ThiS is a small bacterial sulfur-carrier protein used in thiamine biosynthesis. The site in play here is an exposed strand near its C-terminus, with hydrophobic side chains along it and polar loops nearby.

The target sequence is: MHVVVNDSPLELAGDATVLELLRTLSVSPDRIAVEVNREIVPREDYGSRRLAEGDRIELITFVGGGEDA

The starting design, a 93-residue minibinder, is: DVVSVEEEEGWRLVFREVSGNTLRVVARDKDGSVMNILITIDPNNNAIWFDVEFPSGSVGRFMVLTSAKDLKRYARKMAKKIVKMWDVLYALQ

Folding the sequences together gives this model.
Amino acid sequence: MHVVVNDSPLELAGDATVLELLRTLSVSPDRIAVEVNREIVPREDYGSRRLAEGDRIELITFVGGGEDA
Amino acid sequence: DVVSVEEEEGWRLVFREVSGNTLRVVARDKDGSVMNILITIDPNNNAIWFDVEFPSGSVGRFMVLTSAKDLKRYARKMAKKIVKMWDVLYALQ
């Protein structure tokens, strides 16, 4: 299955969920906004929201600006 | 210099180029609420950073990973989404 994540093509298993997408990308499901086809996906739905061929996904990560000193 | 002026869901966004990899967005709604977004593009790491000043005045930093060919065009598109969903992003803090 082919999807577009942040304007970047990506191939996934044919029944992948949002959570499986995040794991494939090594993205923590904490403090992230997920939009599929212009609709926000709540965090509680990540494990049950299945993706489909041609889905357009936007992933926006809160970084917060770390204290590194 | 202004790069573009765009509208999104009651907001007017003015995009200005600060440097080759940095854009500034000022978004203003009809009620006088203002958001500022500083966009920093890092093509070497396929990353775009968004430093967002929310209408409350609080500031949050956000990041998007993308291999889009035209990073500035994608960054402008994402800034419109950020303004539209600012309450969702504000809640992540």

One binder strand pairs with the target around Thr61 to Gly64 and runs on toward the target's Asn6, Asp7 and Ser8. Beside it, the binder's helix lies across the target's Glu58, Ile60 and Glu35. All structures and binding outcomes here are predictions, with no affinity measurements behind them.

Each candidate adds mutations to the best design so far and is compared with it. Mutated residues always belong to the binder, and only an improvement is carried forward.

## Positions 60 and 85

What happens with Gly60 to Ala and Met85 to Tyr? The glycine only grazes the target's Phe62, while the methionine, on the helix, rests against the target's Ile40.

The pair is expected to enhance affinity, and both mutations are kept. Ala60 now packs against the target's Phe62. Tyr85 still covers Ile40, leans on Glu35, and hydrogen bonds to Glu35 and the backbone of Arg38. Either the added methyl group or a ring with a polar tip could explain the gain.

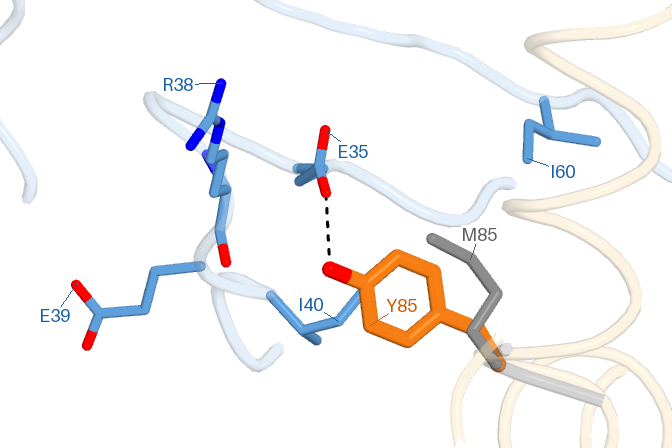
Met85 to Tyr near the target's Glu35, Arg38 and Ile40, with the old side chain gray, the new one orange and target residues blue. Dashes in these pictures mark polar contacts in a single prediction; the description keeps to bonds found in a majority of the models.

## Positions 66 and 68

How does the binder take Thr66 to Gly with Ala68 to Lys? The threonine packs on the target's Asn6 and hydrogen bonds to its backbone, and the alanine touches the target's Asp7.

Predicted binding is weaker. Neither new residue holds a steady contact, and the binder's Val64, Leu65 and Ser67 lose interactions with the target's Asn6 and Ser8. Flexible glycine may loosen this whole stretch, and lysine finds no salt bridge to compensate.

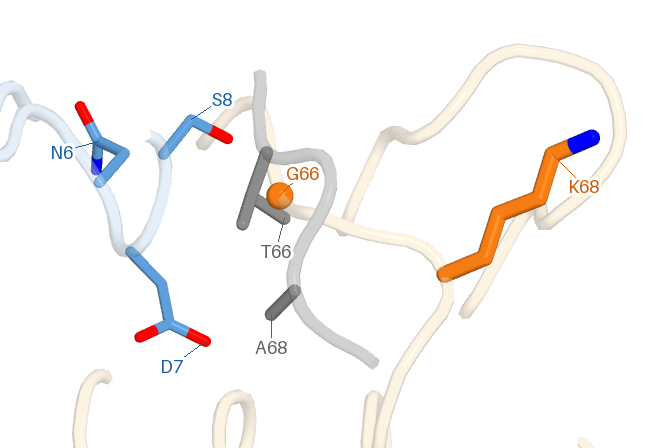
Thr66 to Gly and Ala68 to Lys beside the target's Asn6, Asp7 and Ser8.

## Positions 2 and 68

What about Val2 to Leu and Ala68 to Ser? Val2 has no lasting contact with the target, whereas Ala68 sits against the target's Asp7.

This candidate is predicted to bind better and becomes the best design so far. Ser68 keeps the packing and adds a hydrogen bond to Asp7, though the binder's Lys77 loses a salt bridge to the target's Glu58. Leu2 stays off the interface, so the small hydroxyl is the likelier cause, although it is not tested alone.

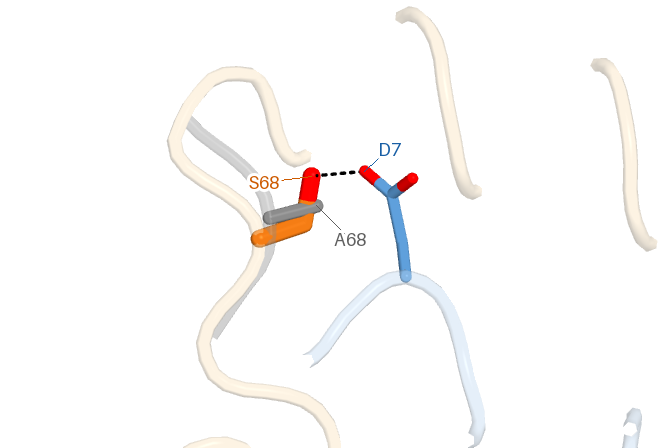
Ala68 to Ser next to the target's Asp7.

## Positions 74 and 92

Where do Tyr74 to Gln and Leu92 to Ile lead? Tyr74 lies over the target's Asn6, Asp7 and Glu58, hydrogen bonding to Asn6 and Glu58. Leu92 nestles against the target's Arg31, Ile32 and Phe62, with a backbone hydrogen bond to Arg31.

The result is a poorer predicted binder. Gln74 hardly reaches the tyrosine's partners, and Ile92 keeps only Ile32. Shape seems to matter in both places, since even leucine's isomer fits differently.

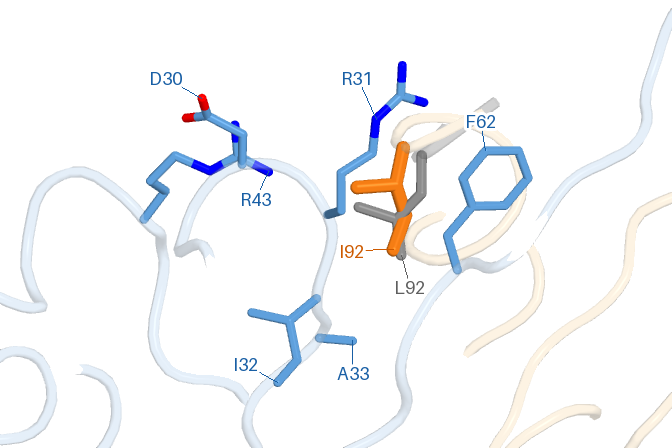
Leu92 to Ile among the target's Arg31, Ile32 and Phe62.

## Positions 66 and 85

What comes of Thr66 to Gly alongside Tyr85 to Phe? Each removes a hydroxyl: the threonine's sits by the target's Asn6, the tyrosine's by the target's Glu35 and Arg38.

These mutations are expected to reduce affinity. Phe85 still packs on Glu35 and Ile40 but forms no hydrogen bonds, and Gly66 only brushes Asn6 and Ser8. Glycine here has already featured in one setback, so the phenylalanine's share is uncertain.

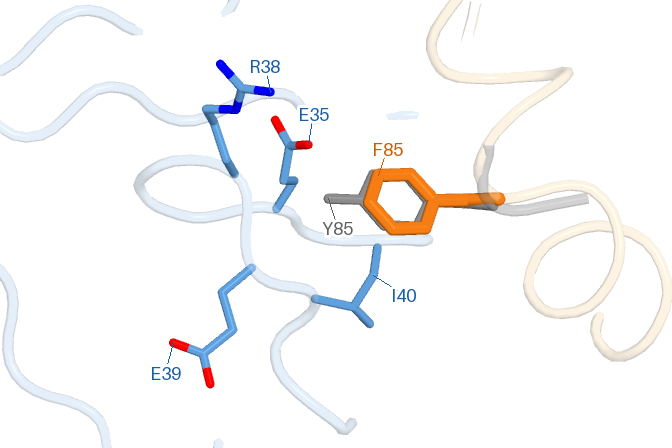
Tyr85 to Phe facing the target's Glu35, Arg38 and Ile40.

## Positions 68 and 93

How do two new charges fare, Ser68 to Glu and Gln93 to Arg? The serine hydrogen bonds to the target's Asp7, and the terminal glutamine rests on the target's Phe62.

Predicted binding is much weaker. Arg93 keeps its packing and gains a salt bridge to the target's Asp68, but the binder's Glu68 puts a negative charge beside Asp7. Repulsion in place of a hydrogen bond probably outweighs the gain.

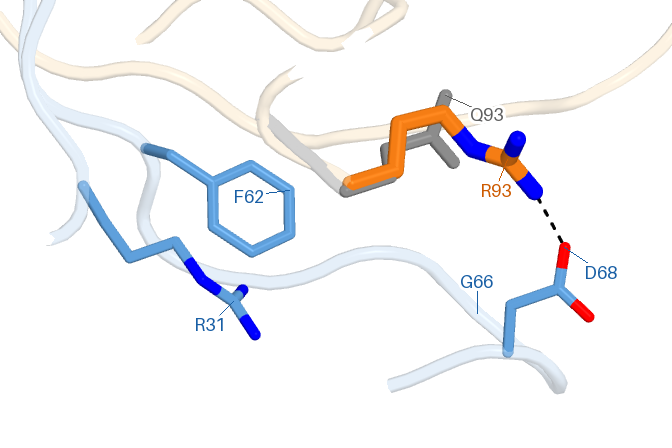
Gln93 to Arg near the target's Phe62 and Asp68.

## Positions 66 and 92

What follows from Thr66 to Val and Leu92 to Ala? The first residue holds the target's Asn6, and the second the target's Arg31, Ile32 and Phe62.

The candidate is predicted to bind far worse. Val66, nearly threonine's shape, packs on Asn6 without the hydrogen bond, while Ala92 makes no stable contact. Opposite ends of the interface appear to loosen together.

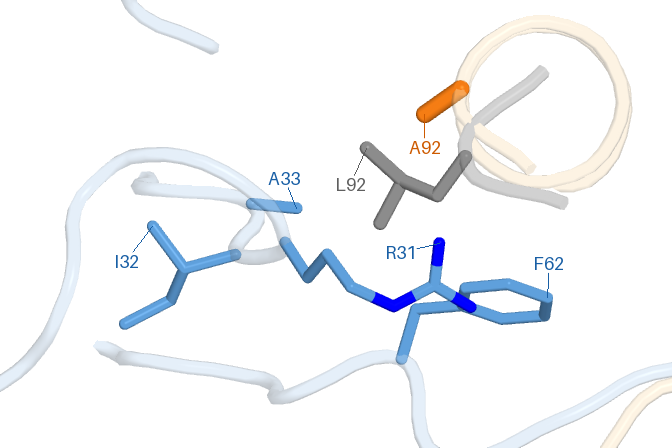
Leu92 to Ala opposite the target's Arg31, Ile32 and Phe62.

## Positions 60 and 68

What do the larger side chains of Ala60 to Tyr and Ser68 to Arg bring? Ala60 touches the target's Phe62, and Ser68 bonds to the target's Asp7.

They make a poorer predicted binder. Tyr60 does extend its packing to the target's Gly65 and Gly66, and Arg68 forms a salt bridge with Asp7. However, the binder's Arg73 loses its own bridge to Asp7, and its Tyr74 loses contacts with Asn6 and Glu58. The added bulk may disturb neighbors that already fit.

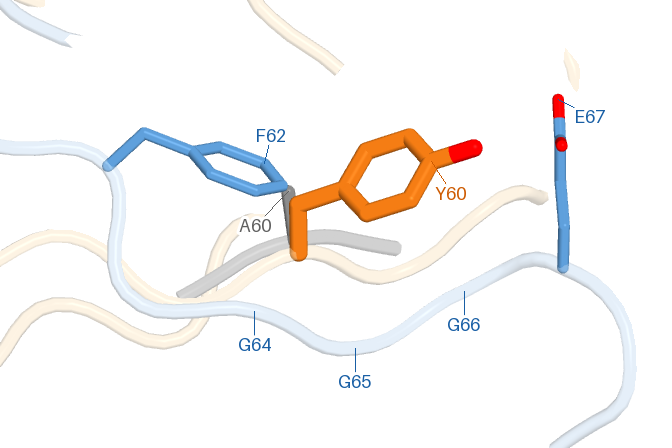
Ala60 to Tyr alongside the target's Phe62, Gly65 and Gly66.

## Positions 74 and 93

What is the effect of Tyr74 to Trp with Gln93 to Leu? The tyrosine links the target's Asn6 and Glu58 and covers Asp7, while the glutamine lies on the target's Phe62.

Affinity is expected to fall sharply. Trp74 packs on Asn6 and Asp7 but loses Glu58 and the hydrogen bonds. Leu93 keeps its partner and adds the target's Gly66, which makes the missing tyrosine hydroxyl the more plausible problem.

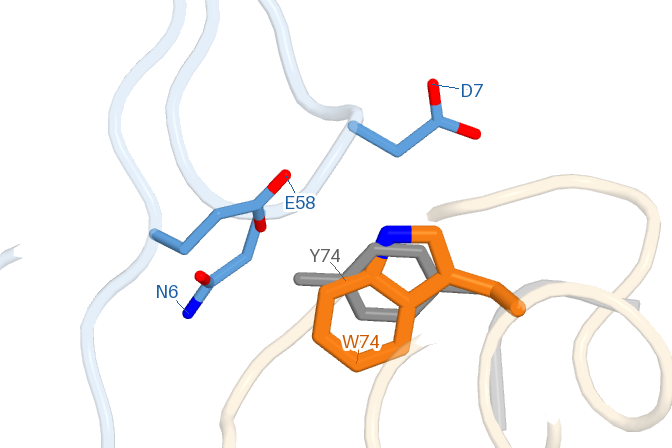
Tyr74 to Trp near the target's Asn6, Asp7 and Glu58.

## Positions 61 and 63

How does the pairing strand respond to Arg61 to His and Met63 to Val? Arg61 makes backbone hydrogen bonds with the target's Val63 and Gly64 and packs on Val63. Met63 pairs with the backbone of the target's Thr61.

Predicted binding is about the same, so neither mutation is kept. The backbone bonds all survive, with His61 now packing on Gly64 and the new valine on the target's Thr61 and Val63. The main chain seems to do most of the work here.

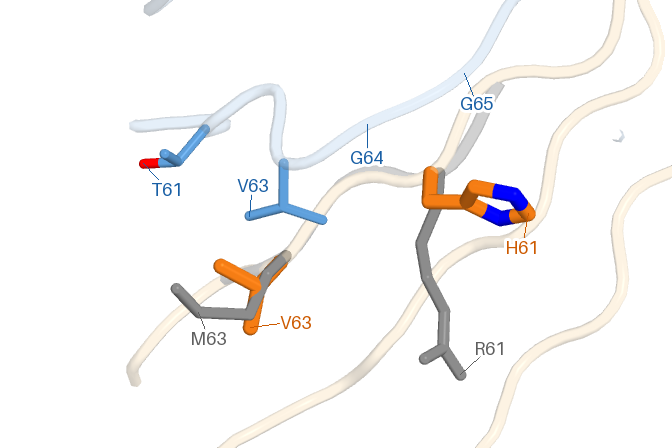
Arg61 to His and Met63 to Val across from the target's Thr61, Val63 and Gly64.

## Positions 62 and 68

What about Phe62 to Gln with Ser68 to Tyr? The binder's phenylalanine packs on the target's Ile60, Thr61 and Phe62, and its serine hydrogen bonds to the target's Asp7.

This is a much poorer predicted binder. Gln62 bonds to the backbone of Thr61 but leaves Ile60, and the binder's flanking Arg61 and Met63 lose their backbone bonds to Gly64 and Thr61. Tyr68 merely packs on Asp7. The buried phenyl ring may be what keeps the strands aligned.

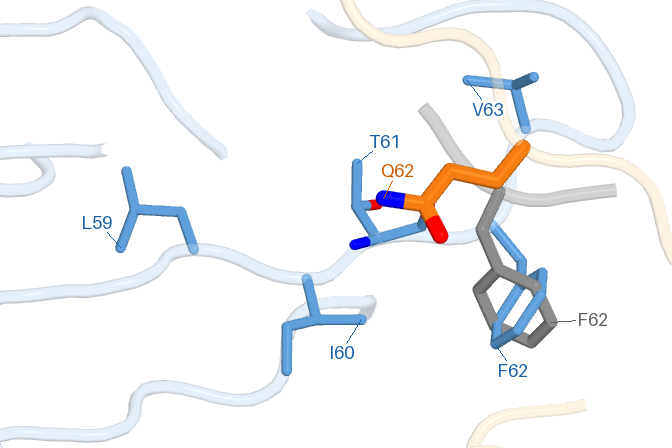
Phe62 to Gln against the target's Ile60, Thr61 and Phe62.

## Positions 67 and 92

What happens with Ser67 to His and Leu92 to Trp? Ser67 hydrogen bonds to the target's Ser8 through both backbone and side chain, and Leu92 sits against the target's Arg31, Ile32 and Phe62.

The pair is predicted to bind worse. His67 retains just the backbone bond. Trp92 packs on Ile32 and Ala33 but loses Arg31 and Phe62, and the binder's Leu89 comes away from the target's Ile60. The big ring may prop up the helix end.

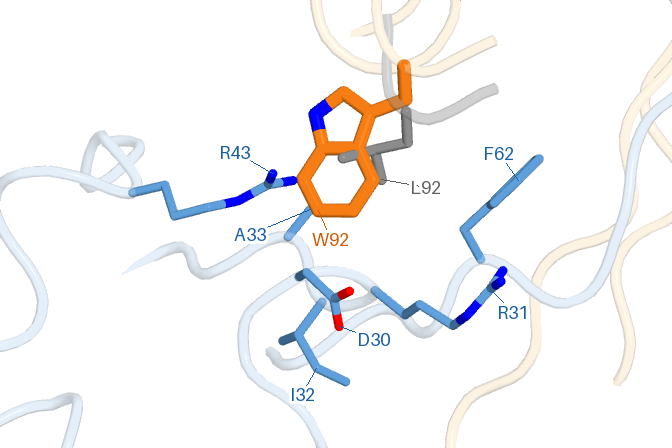
Leu92 to Trp by the target's Arg31, Ile32, Ala33 and Phe62.

## Positions 59 and 74

How do Val59 to Ala and Tyr74 to His play out? Val59 skims the target's Gly65 and Gly66, while Tyr74 spans the target's Asn6, Asp7 and Glu58.

They are expected to reduce affinity. Ala59 is as marginal as the valine. His74 packs on Asn6 and Asp7 and hydrogen bonds to Asp7, but the binder's Ser68 and Arg73 lose their hold on that aspartate. The shorter ring also misses Glu58, so it probably cannot do tyrosine's bridging job.

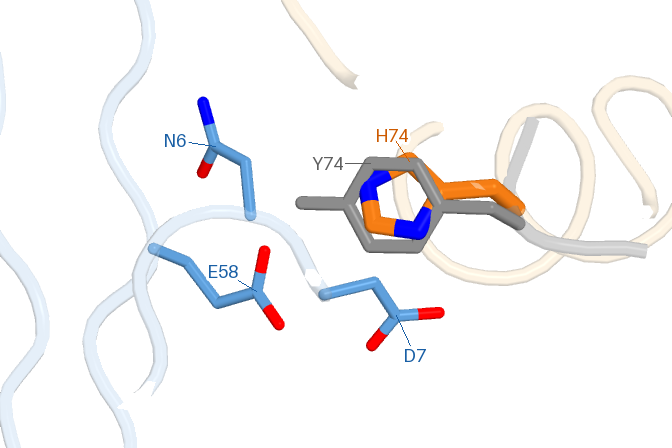
Tyr74 to His near the target's Asn6, Asp7 and Glu58.

## Positions 61 and 85

What results from Arg61 to Gln and Tyr85 to Arg? Arg61 pairs with the target's Val63 and Gly64, and Tyr85 engages the target's Glu35, Arg38 and Ile40.

Expected affinity is essentially unchanged. Gln61 preserves the pairing, yet Arg85 only grazes Ile40. New packing of the binder's Val88 on Ile40 and Leu92 on Ala33 may compensate. Tyrosine stays in the design, but its hydrogen bonds look dispensable.

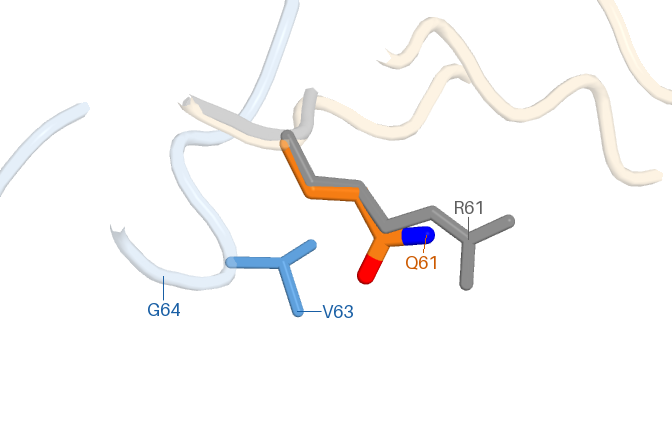
Arg61 to Gln opposite the target's Val63 and Gly64.

## Positions 63 and 66

What do two tyrosines do, Met63 to Tyr and Thr66 to Tyr? Met63 pairs with the target's Thr61, and Thr66 bonds to the backbone of the target's Asn6.

Predicted binding becomes far weaker. Tyr63 keeps the pairing and packs on the target's Thr61 and Val63, although the binder's Trp49 loses that valine. Tyr66 scarcely meets Asn6, suggesting that a hydroxyl on a long ring cannot stand in for threonine's.

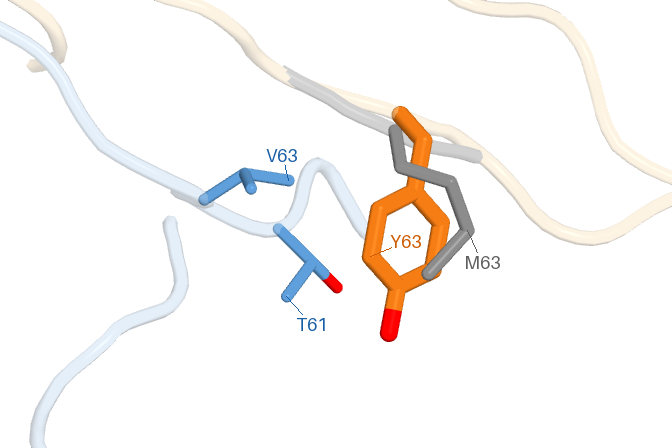
Met63 to Tyr beside the target's Thr61 and Val63.

## Positions 78 and 92

Where do Met78 to Glu and Leu92 to Met take the design? Met78 packs on the target's Glu58 and Ile60, and Leu92 on the target's Arg31, Ile32 and Phe62.

The candidate is predicted to bind much worse. Glu78 gives up the packing and brings negative charge close to the target's Glu35 and Glu58, a likely source of repulsion. Met92 keeps Phe62 but trades Arg31 and Ile32 for Ala33.

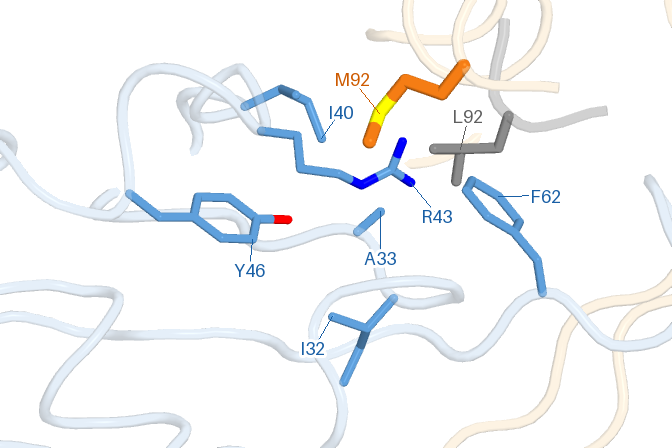
Leu92 to Met near the target's Ile32, Ala33 and Phe62, with the old binder laid onto the new pose.

## Positions 63 and 67

How does Met63 to Tyr fare when paired with Ser67 to His? The methionine's backbone bonds to the target's Thr61, and the serine bonds to the target's Ser8.

Predicted binding hardly moves. Both residues keep their backbone bonds, Tyr63 again packs on the target's Thr61 and Val63, and His67 lacks serine's side-chain bond. This tolerance points to Tyr66 and Trp92 as the likelier causes of the earlier losses.

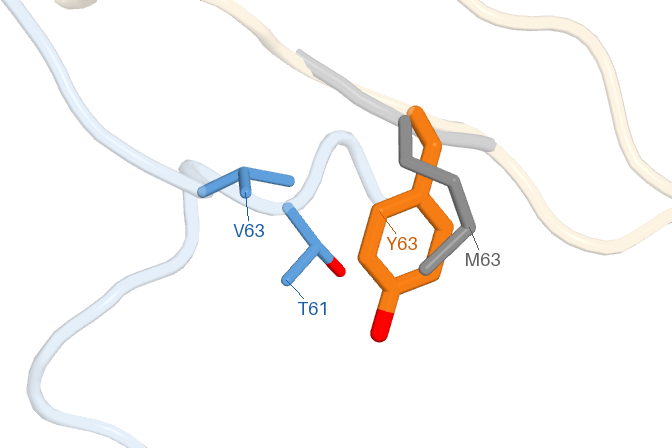
Met63 to Tyr with the target's Thr61 and Val63.

## Positions 59 and 61

What about Val59 to Asp with Arg61 to Lys? Val59 lightly touches the target's Gly65 and Gly66, and Arg61 pairs with the target's Val63 and Gly64.

The two designs are predicted to bind about equally well. Lys61 reproduces arginine's contacts, and Asp59 adds a backbone hydrogen bond to Gly66. A bond to this glycine-rich, presumably mobile tail may be worth little.

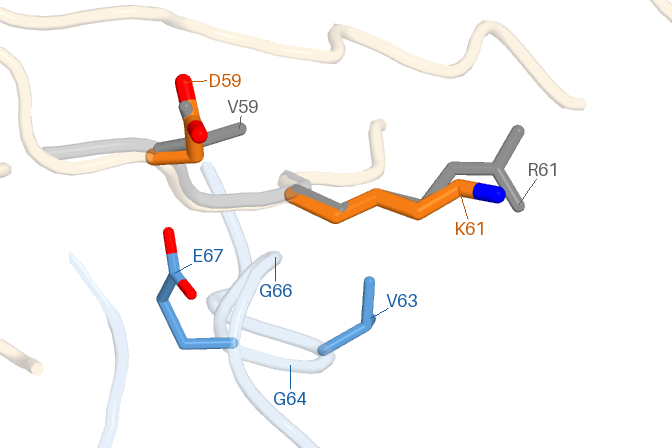
Arg61 to Lys and Val59 to Asp along the target's Val63, Gly64 and Gly66.

## Positions 61 and 66

What comes of Arg61 to Phe and Thr66 to His? Arg61 holds the backbone of the target's Val63 and Gly64, and Thr66 that of the target's Asn6.

Expected affinity drops steeply. Unlike histidine, glutamine or lysine, Phe61 loses the strand pairing, packing instead on the target's Ile60 and Phe62. His66 makes only faint contact with Asn6. The strand seems to have shifted, and either mutation could be responsible.

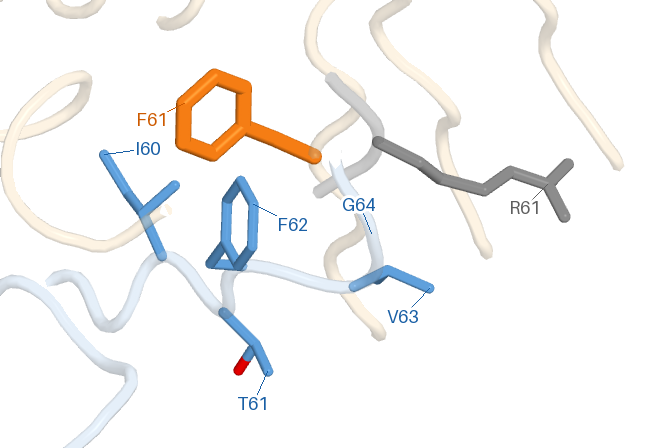
Arg61 to Phe near the target's Ile60, Phe62, Val63 and Gly64.

## What ThiS wants from a binder

The best design overall carries Val2 to Leu, Gly60 to Ala, Ala68 to Ser and Met85 to Tyr. It is predicted to bind far better than the starting design, with a confidently modelled interface.

Its sequence is: DLVSVEEEEGWRLVFREVSGNTLRVVARDKDGSVMNILITIDPNNNAIWFDVEFPSGSVARFMVLTSSKDLKRYARKMAKKIVKYWDVLYALQ

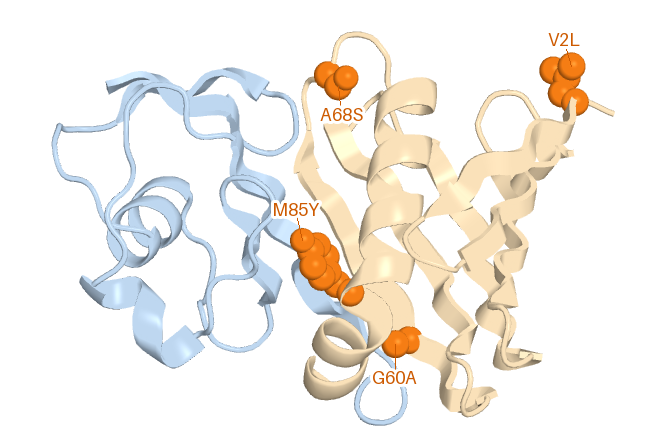
The whole final complex, with the target pale blue, the binder pale orange and side chains that differ from the start as orange spheres.

Because mutations come in pairs, lessons about single positions remain inferences. The predictions favor intact backbone pairing from binder positions 61 and 63 to the target's Thr61, Val63 and Gly64. Side chains there can vary as long as the pairing holds, and positions 59 and 67 also look forgiving.

They favor well-fitted hydrophobic residues around the target's Ile60 and Phe62: the binder's small Ala60, aromatic Phe62, Met78 and Leu89. At the helix end, leucine suits position 92, where every replacement accompanies weaker predicted binding.

Around the target's Asn6 and Asp7, they favor precisely placed hydroxyls: short ones on the binder's Thr66 and Ser68, and a long one on Tyr74 that also reaches the target's Glu58. The binder's Tyr85 fits the patch by Glu35 and Ile40, though it appears replaceable.

The things to avoid are acidic side chains at binder positions 68 and 78, which face the target's own carboxylates, extra bulk at 66, 68 and 92, and new contacts that come at the cost of the strand pairing.